Designing a minibinder against enterobactin synthase component F

How does a small helical protein grip a surface that is partly oily and partly polar? This site on enterobactin synthase component F, from Roseobacteraceae, sets methionine, valine and isoleucine beside serines, an aspartate and exposed backbone. A binder must cover the former while finding partners for the latter. All structures and binding outcomes here are computed, not measured.

Target: MTQSLTADEQKMAAIWSNVLGCEVSDPEANFMDLGGSSLLAAQVAKTATTQFGTKISVVDVIVAQSLREFVGELETA

Starting binder: SEERRLRAIAIYRALKEIAAEVGDPELAGVDISLMPLSLAEELYDLLQQAKTMRQRRIIMRIFIRRYRRILRSQ

Here is the predicted structure of the unmutated complex.
Amino acid sequence: MTQSLTADEQKMAAIWSNVLGCEVSDPEANFMDLGGSSLLAAQVAKTATTQFGTKISVVDVIVAQSLREFVGELETA
Amino acid sequence: SEERRLRAIAIYRALKEIAAEVGDPELAGVDISLMPLSLAEELYDLLQQAKTMRQRRIIMRIFIRRYRRILRSQ
Repeated sequence: MTQSLTADEQKMAAIWSNVLGCEVSDPEANFMDLGGSSLLAAQVAKTATTQFGTKISVVDVIVAQSLREFVGELETA
Repeated sequence: SEERRLRAIAIYRALKEIAAEVGDPELAGVDISLMPLSLAEELYDLLQQAKTMRQRRIIMRIFIRRYRRILRSQ
């Protein structure tokens, strides 16, 4: 059974999917394991900053352990 | 060019200093001076953006593993 994503997680998953060119739906997905790079992470950071209204850095994306952890970090920032 | 060469020397020197500060055993067997310049520049740029030693350790491990993977594919 796949875990359901929250609205914010769905929004972030859409950003990752668009940047990576593949469907991202697993809350445990790791950006770098899915084929991410620093260039792609910069694109995520730029788009996510705009869509979530908070500053997100390239490093934040690269070091995030999972989609769910990353979104959770934004909610407490 | 001489300007590009000097910048590369500075980058590799900085990466070696950061690797020593991190002290991760996974890094011990790696000759950073042999890392392709483009990879070293990307690593250096990310390390300057990192705010904690834990972030630097994670970034270093990611890039060292990537570099090792490149070596194994040759």

At the start, the binder's second helix presents Glu42 and Leu46 to the target, and its third presents Gln55, Ile58, Ile59 and Ile62. Edits are always to the binder. Each design is compared with the baseline, the best design so far.

1. Does binding survive L46E intact? Prediction: No, it weakens sharply. Leu46 rests against target Ser38 and Ile62, whereas the glutamate design has no reliable placement. Burying a charge beside the target's isoleucine is probably costly.

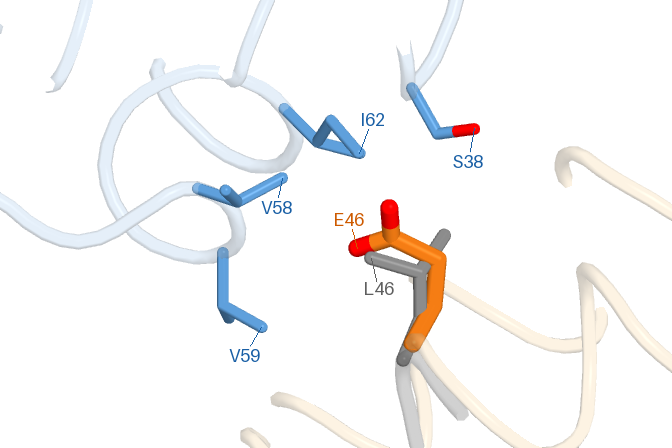
L46E, overlaid on the earlier pose, with the old side chain gray, the new one orange and target Ser38, Val58, Val59 and Ile62 blue. Throughout, dashed lines are the polar contacts of just the one model drawn; the discussion ignores those that don't recur across predictions.

2. Does L46G+Q55H enhance binding? Prediction: No, it greatly reduces binding. Glycine removes the side chain covering target Ser38 and Ile62 and tends to loosen helices, while histidine replaces a glutamine lying against target Val59. The pose becomes uncertain, and either edit could be responsible.

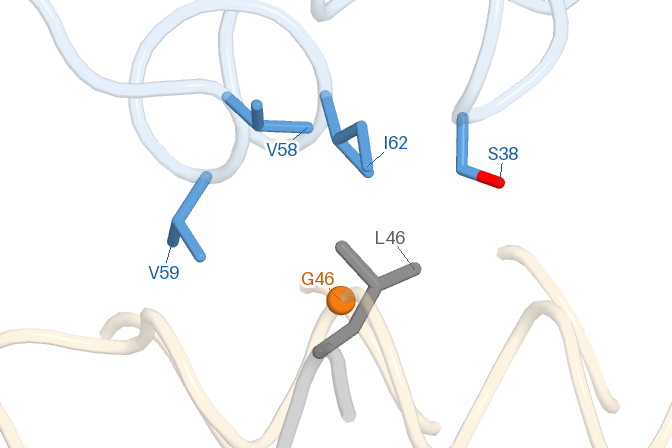
L46G beside target Ser38, Val58, Val59 and Ile62.

3. Does I62F damage the interface? Prediction: Yes, binding likely suffers. Binder Ile62, in the third helix, nestles against target Met32 and Ile62. Phenylalanine is also hydrophobic but gives no dependable pose, suggesting that its ring is too bulky here.

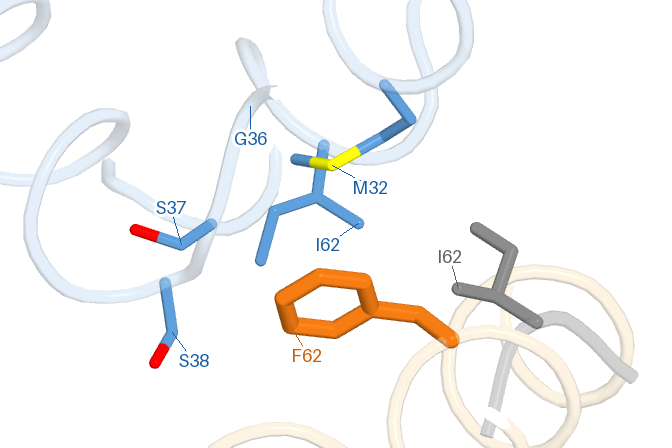
I62F beside target Met32, Gly36, Ser37, Ser38 and Ile62.

4. Does binding survive E42H+Q55M intact? Prediction: No, it weakens greatly. Glu42 lies against target Ser38 and hydrogen-bonds to both its side chain and its backbone, which histidine may be unable to reproduce. Methionine seems compatible with target Val59, but with no settled pose the two effects cannot be separated.

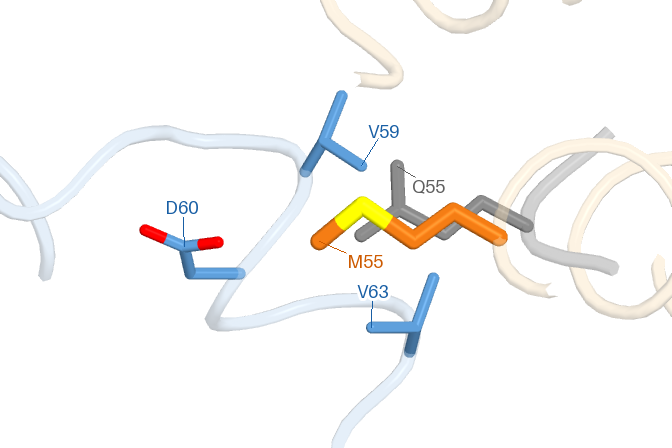
Q55M beside target Val59, Asp60 and Val63.

5. Does I58G+I62M enhance binding? Prediction: No, it reduces binding severely, leaving the placement unclear. Glycine strips away the side chain covering target Val63 and may destabilize the third helix. Methionine puts a longer chain against target Met32 and Ile62, so both a gap and crowding are possible.

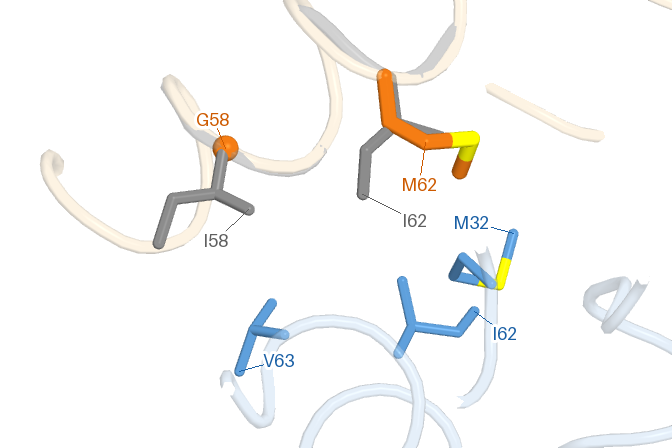
I58G+I62M, overlaid on the earlier pose, beside target Met32, Ile62 and Val63.

6. Does L15I+F63Y damage the interface? Prediction: No, it likely benefits binding. Position 15, in the first helix, has no lasting target contact with either residue. Phe63 also has none, but Tyr63 grazes target Ser38. Its hydroxyl may suit this polar edge, though so light a touch hardly explains the gain. Both edits enter the baseline.

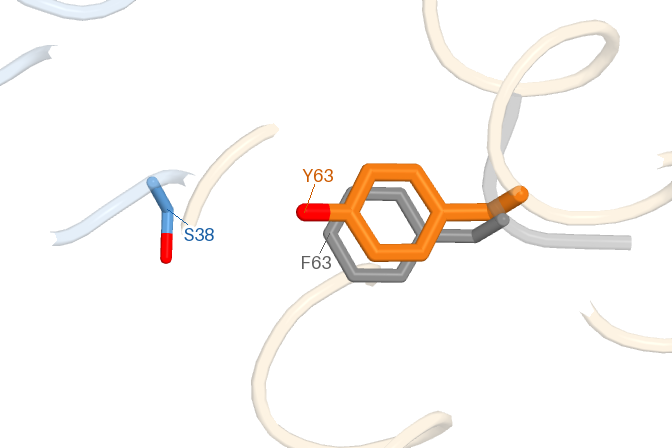
F63Y beside target Ser38.

7. Does binding survive I62A intact? Prediction: Yes, and it improves greatly. Alanine keeps the isoleucine's contact with target Met32. Binder Tyr63 now also meets Met32, Arg69 hydrogen-bonds to that residue's backbone, and Arg66 reaches target Ser37, while binder Gln55 and Ile59 release target Val59. A smaller side chain plausibly lets this end of the helix settle closer, consistent with the setbacks involving phenylalanine and methionine. I62A joins the baseline.

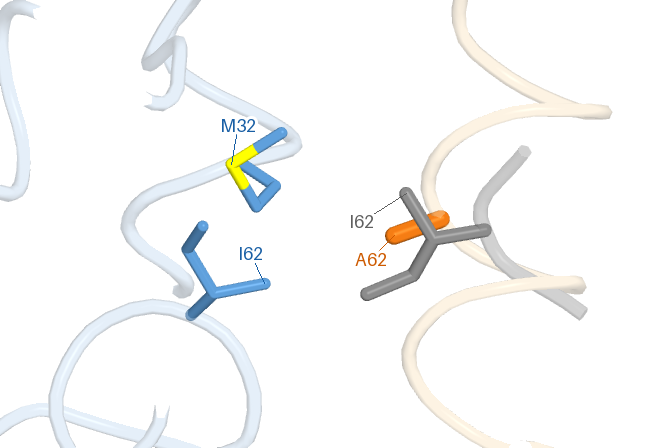
I62A beside target Met32 and Ile62.

8. Does A50T+R65F enhance binding? Prediction: No, it greatly reduces binding. In a binder loop, Thr50 presses on target Val59, which alanine only brushed, while Phe65 loses arginine's light touch on target Asp33. Binder Gln55 regains Val59 and Arg66 trades target Ser37 for a backbone hydrogen bond to Gly36, but Ala62 and Arg69 both leave target Met32. That shift may be the main cost, though either edit could cause it.

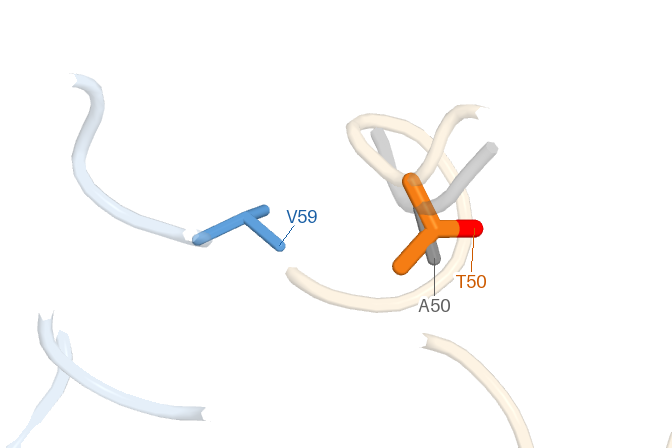
A50T beside target Val59.

9. Does L46A+Y63W damage the interface? Prediction: Yes, binding likely suffers badly, and no trustworthy pose remains. Alanine may be too short to cover target Ser38 and Ile62. Tyr63 lies on target Met32 and hydrogen-bonds to the Ser38 backbone in this baseline, whereas tryptophan is larger and lacks the hydroxyl. Either loss could matter.

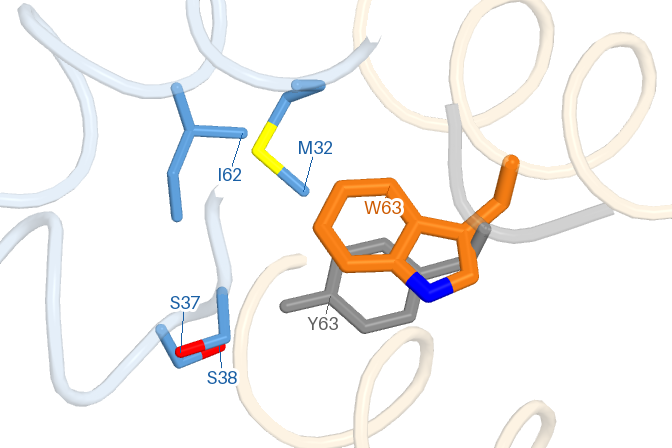
Y63W beside target Met32, Ser37, Ser38 and Ile62.

10. Does binding survive E42Q+Y63H intact? Prediction: No, it weakens sharply. Both original residues hydrogen-bond to target Ser38. Glutamine keeps glutamate's shape but loses its charge, and histidine offers less reach and less surface for target Met32. With the docking uncertain, disruption around Ser38 is only an inference.

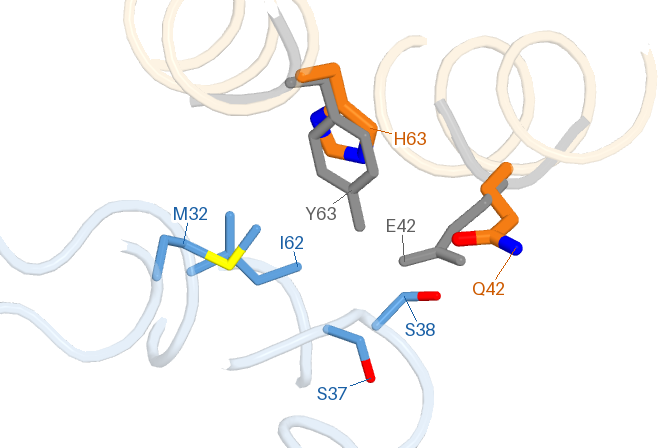
E42Q+Y63H beside target Met32, Ser37, Ser38 and Ile62.

11. Does E42K+Q49D enhance binding? Prediction: No, it greatly reduces binding, and the binder finds no clear position. Lysine cannot accept the hydrogen bonds that glutamate can take from target Ser38. Aspartate also brings a charge to where Gln49, in the second helix, skims the nonpolar target Val58 and Val59. Both changes look unfavorable.

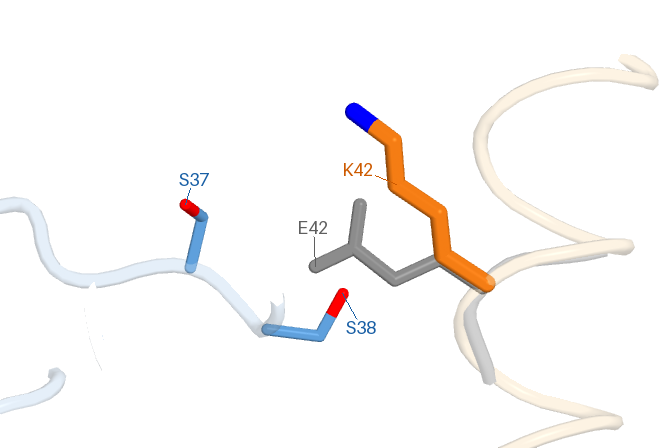
E42K, overlaid on the earlier pose, beside target Ser37 and Ser38.

12. Does E26V+L46V damage the interface? Prediction: No, it likely benefits binding. Loop position 26 stays clear of the target. Val46 gives up leucine's contact with target Ser38 but keeps target Ile62. Binder Arg65 gains a salt bridge to target Asp33, while Arg66 eases off Ser37. Valine may offer enough hydrophobic cover with less bulk, though its effect is not isolated. Both edits enter the baseline.

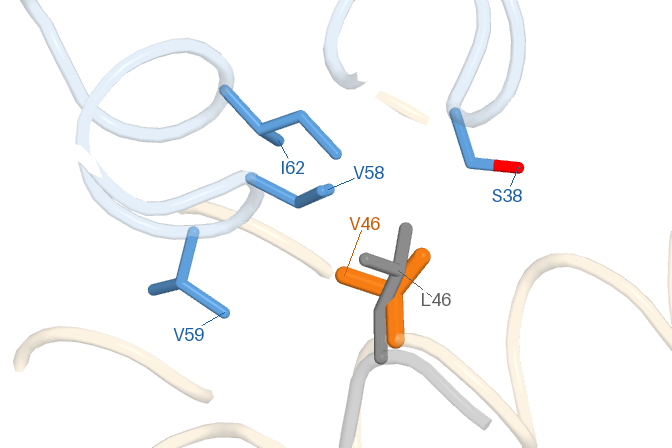
L46V beside target Ser38, Val58, Val59 and Ile62.

13. Does binding survive E17A+R68E intact? Prediction: Yes, essentially intact. Neither position, in the first and third helices respectively, engages the target before or after, which may be why removing one charge and reversing another matters little. The baseline stays.

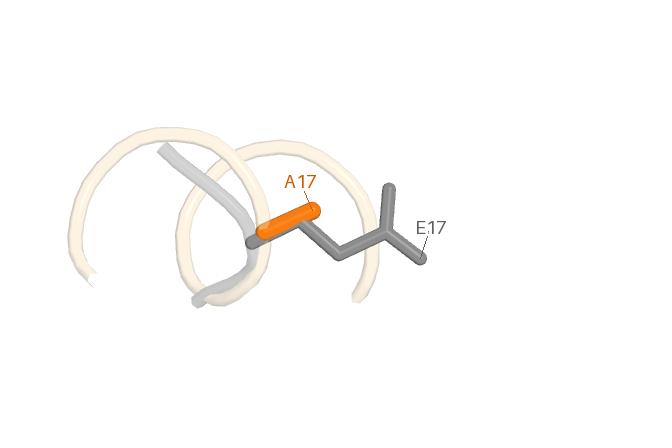
E17A, with no target residue near enough to show.

14. Does Y67F enhance binding? Prediction: No, binding is about the same. Neither ring makes a sustained target contact from this third-helix position, so the hydroxyl appears dispensable. The edit is not kept.

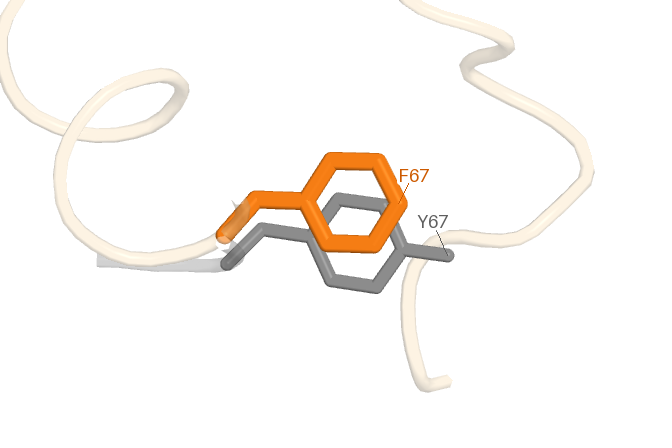
Y67F, with no target residue close by.

15. Does S73A damage the interface? Prediction: No, binding likely holds. Alanine generally suits helices, but near the binder's C-terminus neither it nor serine engages the target. The baseline is unchanged.

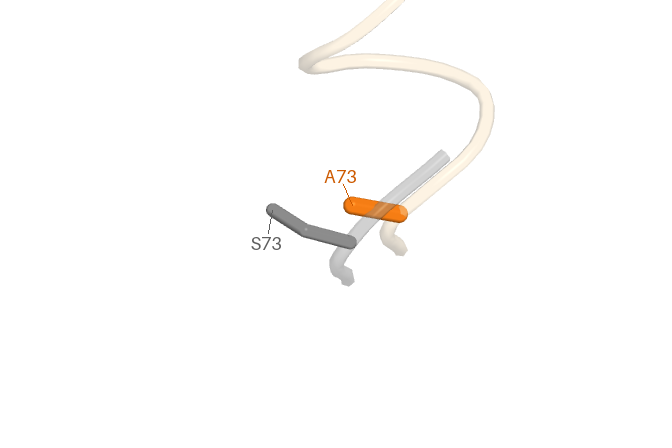
S73A, with no target residue within drawing range.

16. Does binding survive I18A+A19I intact? Prediction: Yes, with little change. Both first-helix positions remain off the interface. Binder Glu42 adds contact with target Ser37, and Arg66 hydrogen-bonds to the backbones of target Met32 and Gly36, while Arg69 loses its bond to Met32. These exchanges may roughly cancel, and neither edit is kept.

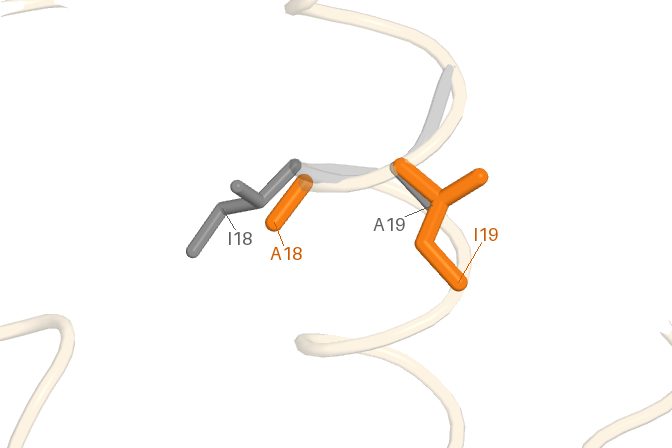
I18A+A19I, with no target residue near enough to show.

17. Does R66K+Y67F enhance binding? Prediction: No, binding is largely unaltered. Arg66 only skims target Gly36 and Ser37, whereas lysine hydrogen-bonds to the Gly36 backbone. Binder Glu42 gains contact with Ser37, and position 67 stays uninvolved. Either basic side chain seems acceptable at this edge, and the baseline stands.

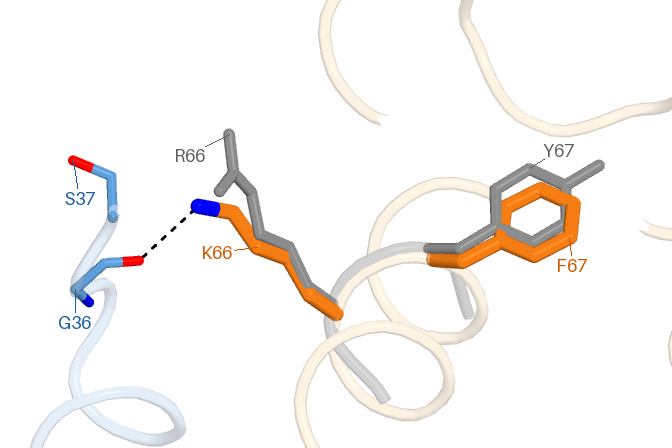
R66K+Y67F, with target Gly36 and Ser37.

The best design overall is design 12, carrying L15I+E26V+L46V+I62A+F63Y. It has a confidently modelled interface and is predicted to bind far better than the start.

Final binder: SEERRLRAIAIYRAIKEIAAEVGDPVLAGVDISLMPLSLAEELYDVLQQAKTMRQRRIIMRAYIRRYRRILRSQ

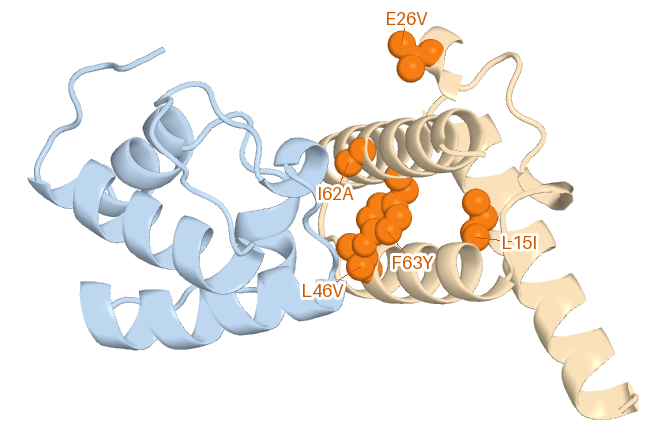
The final complex, with the target pale blue, the binder pale orange and side chains that differ from the start as orange spheres.

For this target, the predictions favor closely fitted hydrophobic cover with polar partners at its edges. Binder Val46 covers target Ile62, binder Ile58 and Ile59 cover target Val63, and Gln55 spans target Val59 and Val63. Target Met32 is best met by a small residue, Ala62, alongside the ring of Tyr63. At the edges, binder Glu42 hydrogen-bonds to target Ser38, Arg65 and Arg69 form salt bridges with target Asp33, and Arg69 also bonds to the Met32 backbone.

The clearest things to avoid are a negative charge at binder position 46 and a bulky ring at 62. Evidence from paired edits also cautions against replacing Glu42 or Arg65, shrinking 46 to alanine or glycine, putting glycine at 58, or exchanging Tyr63 for tryptophan or histidine. Edits confined to positions away from the interface make little predicted difference.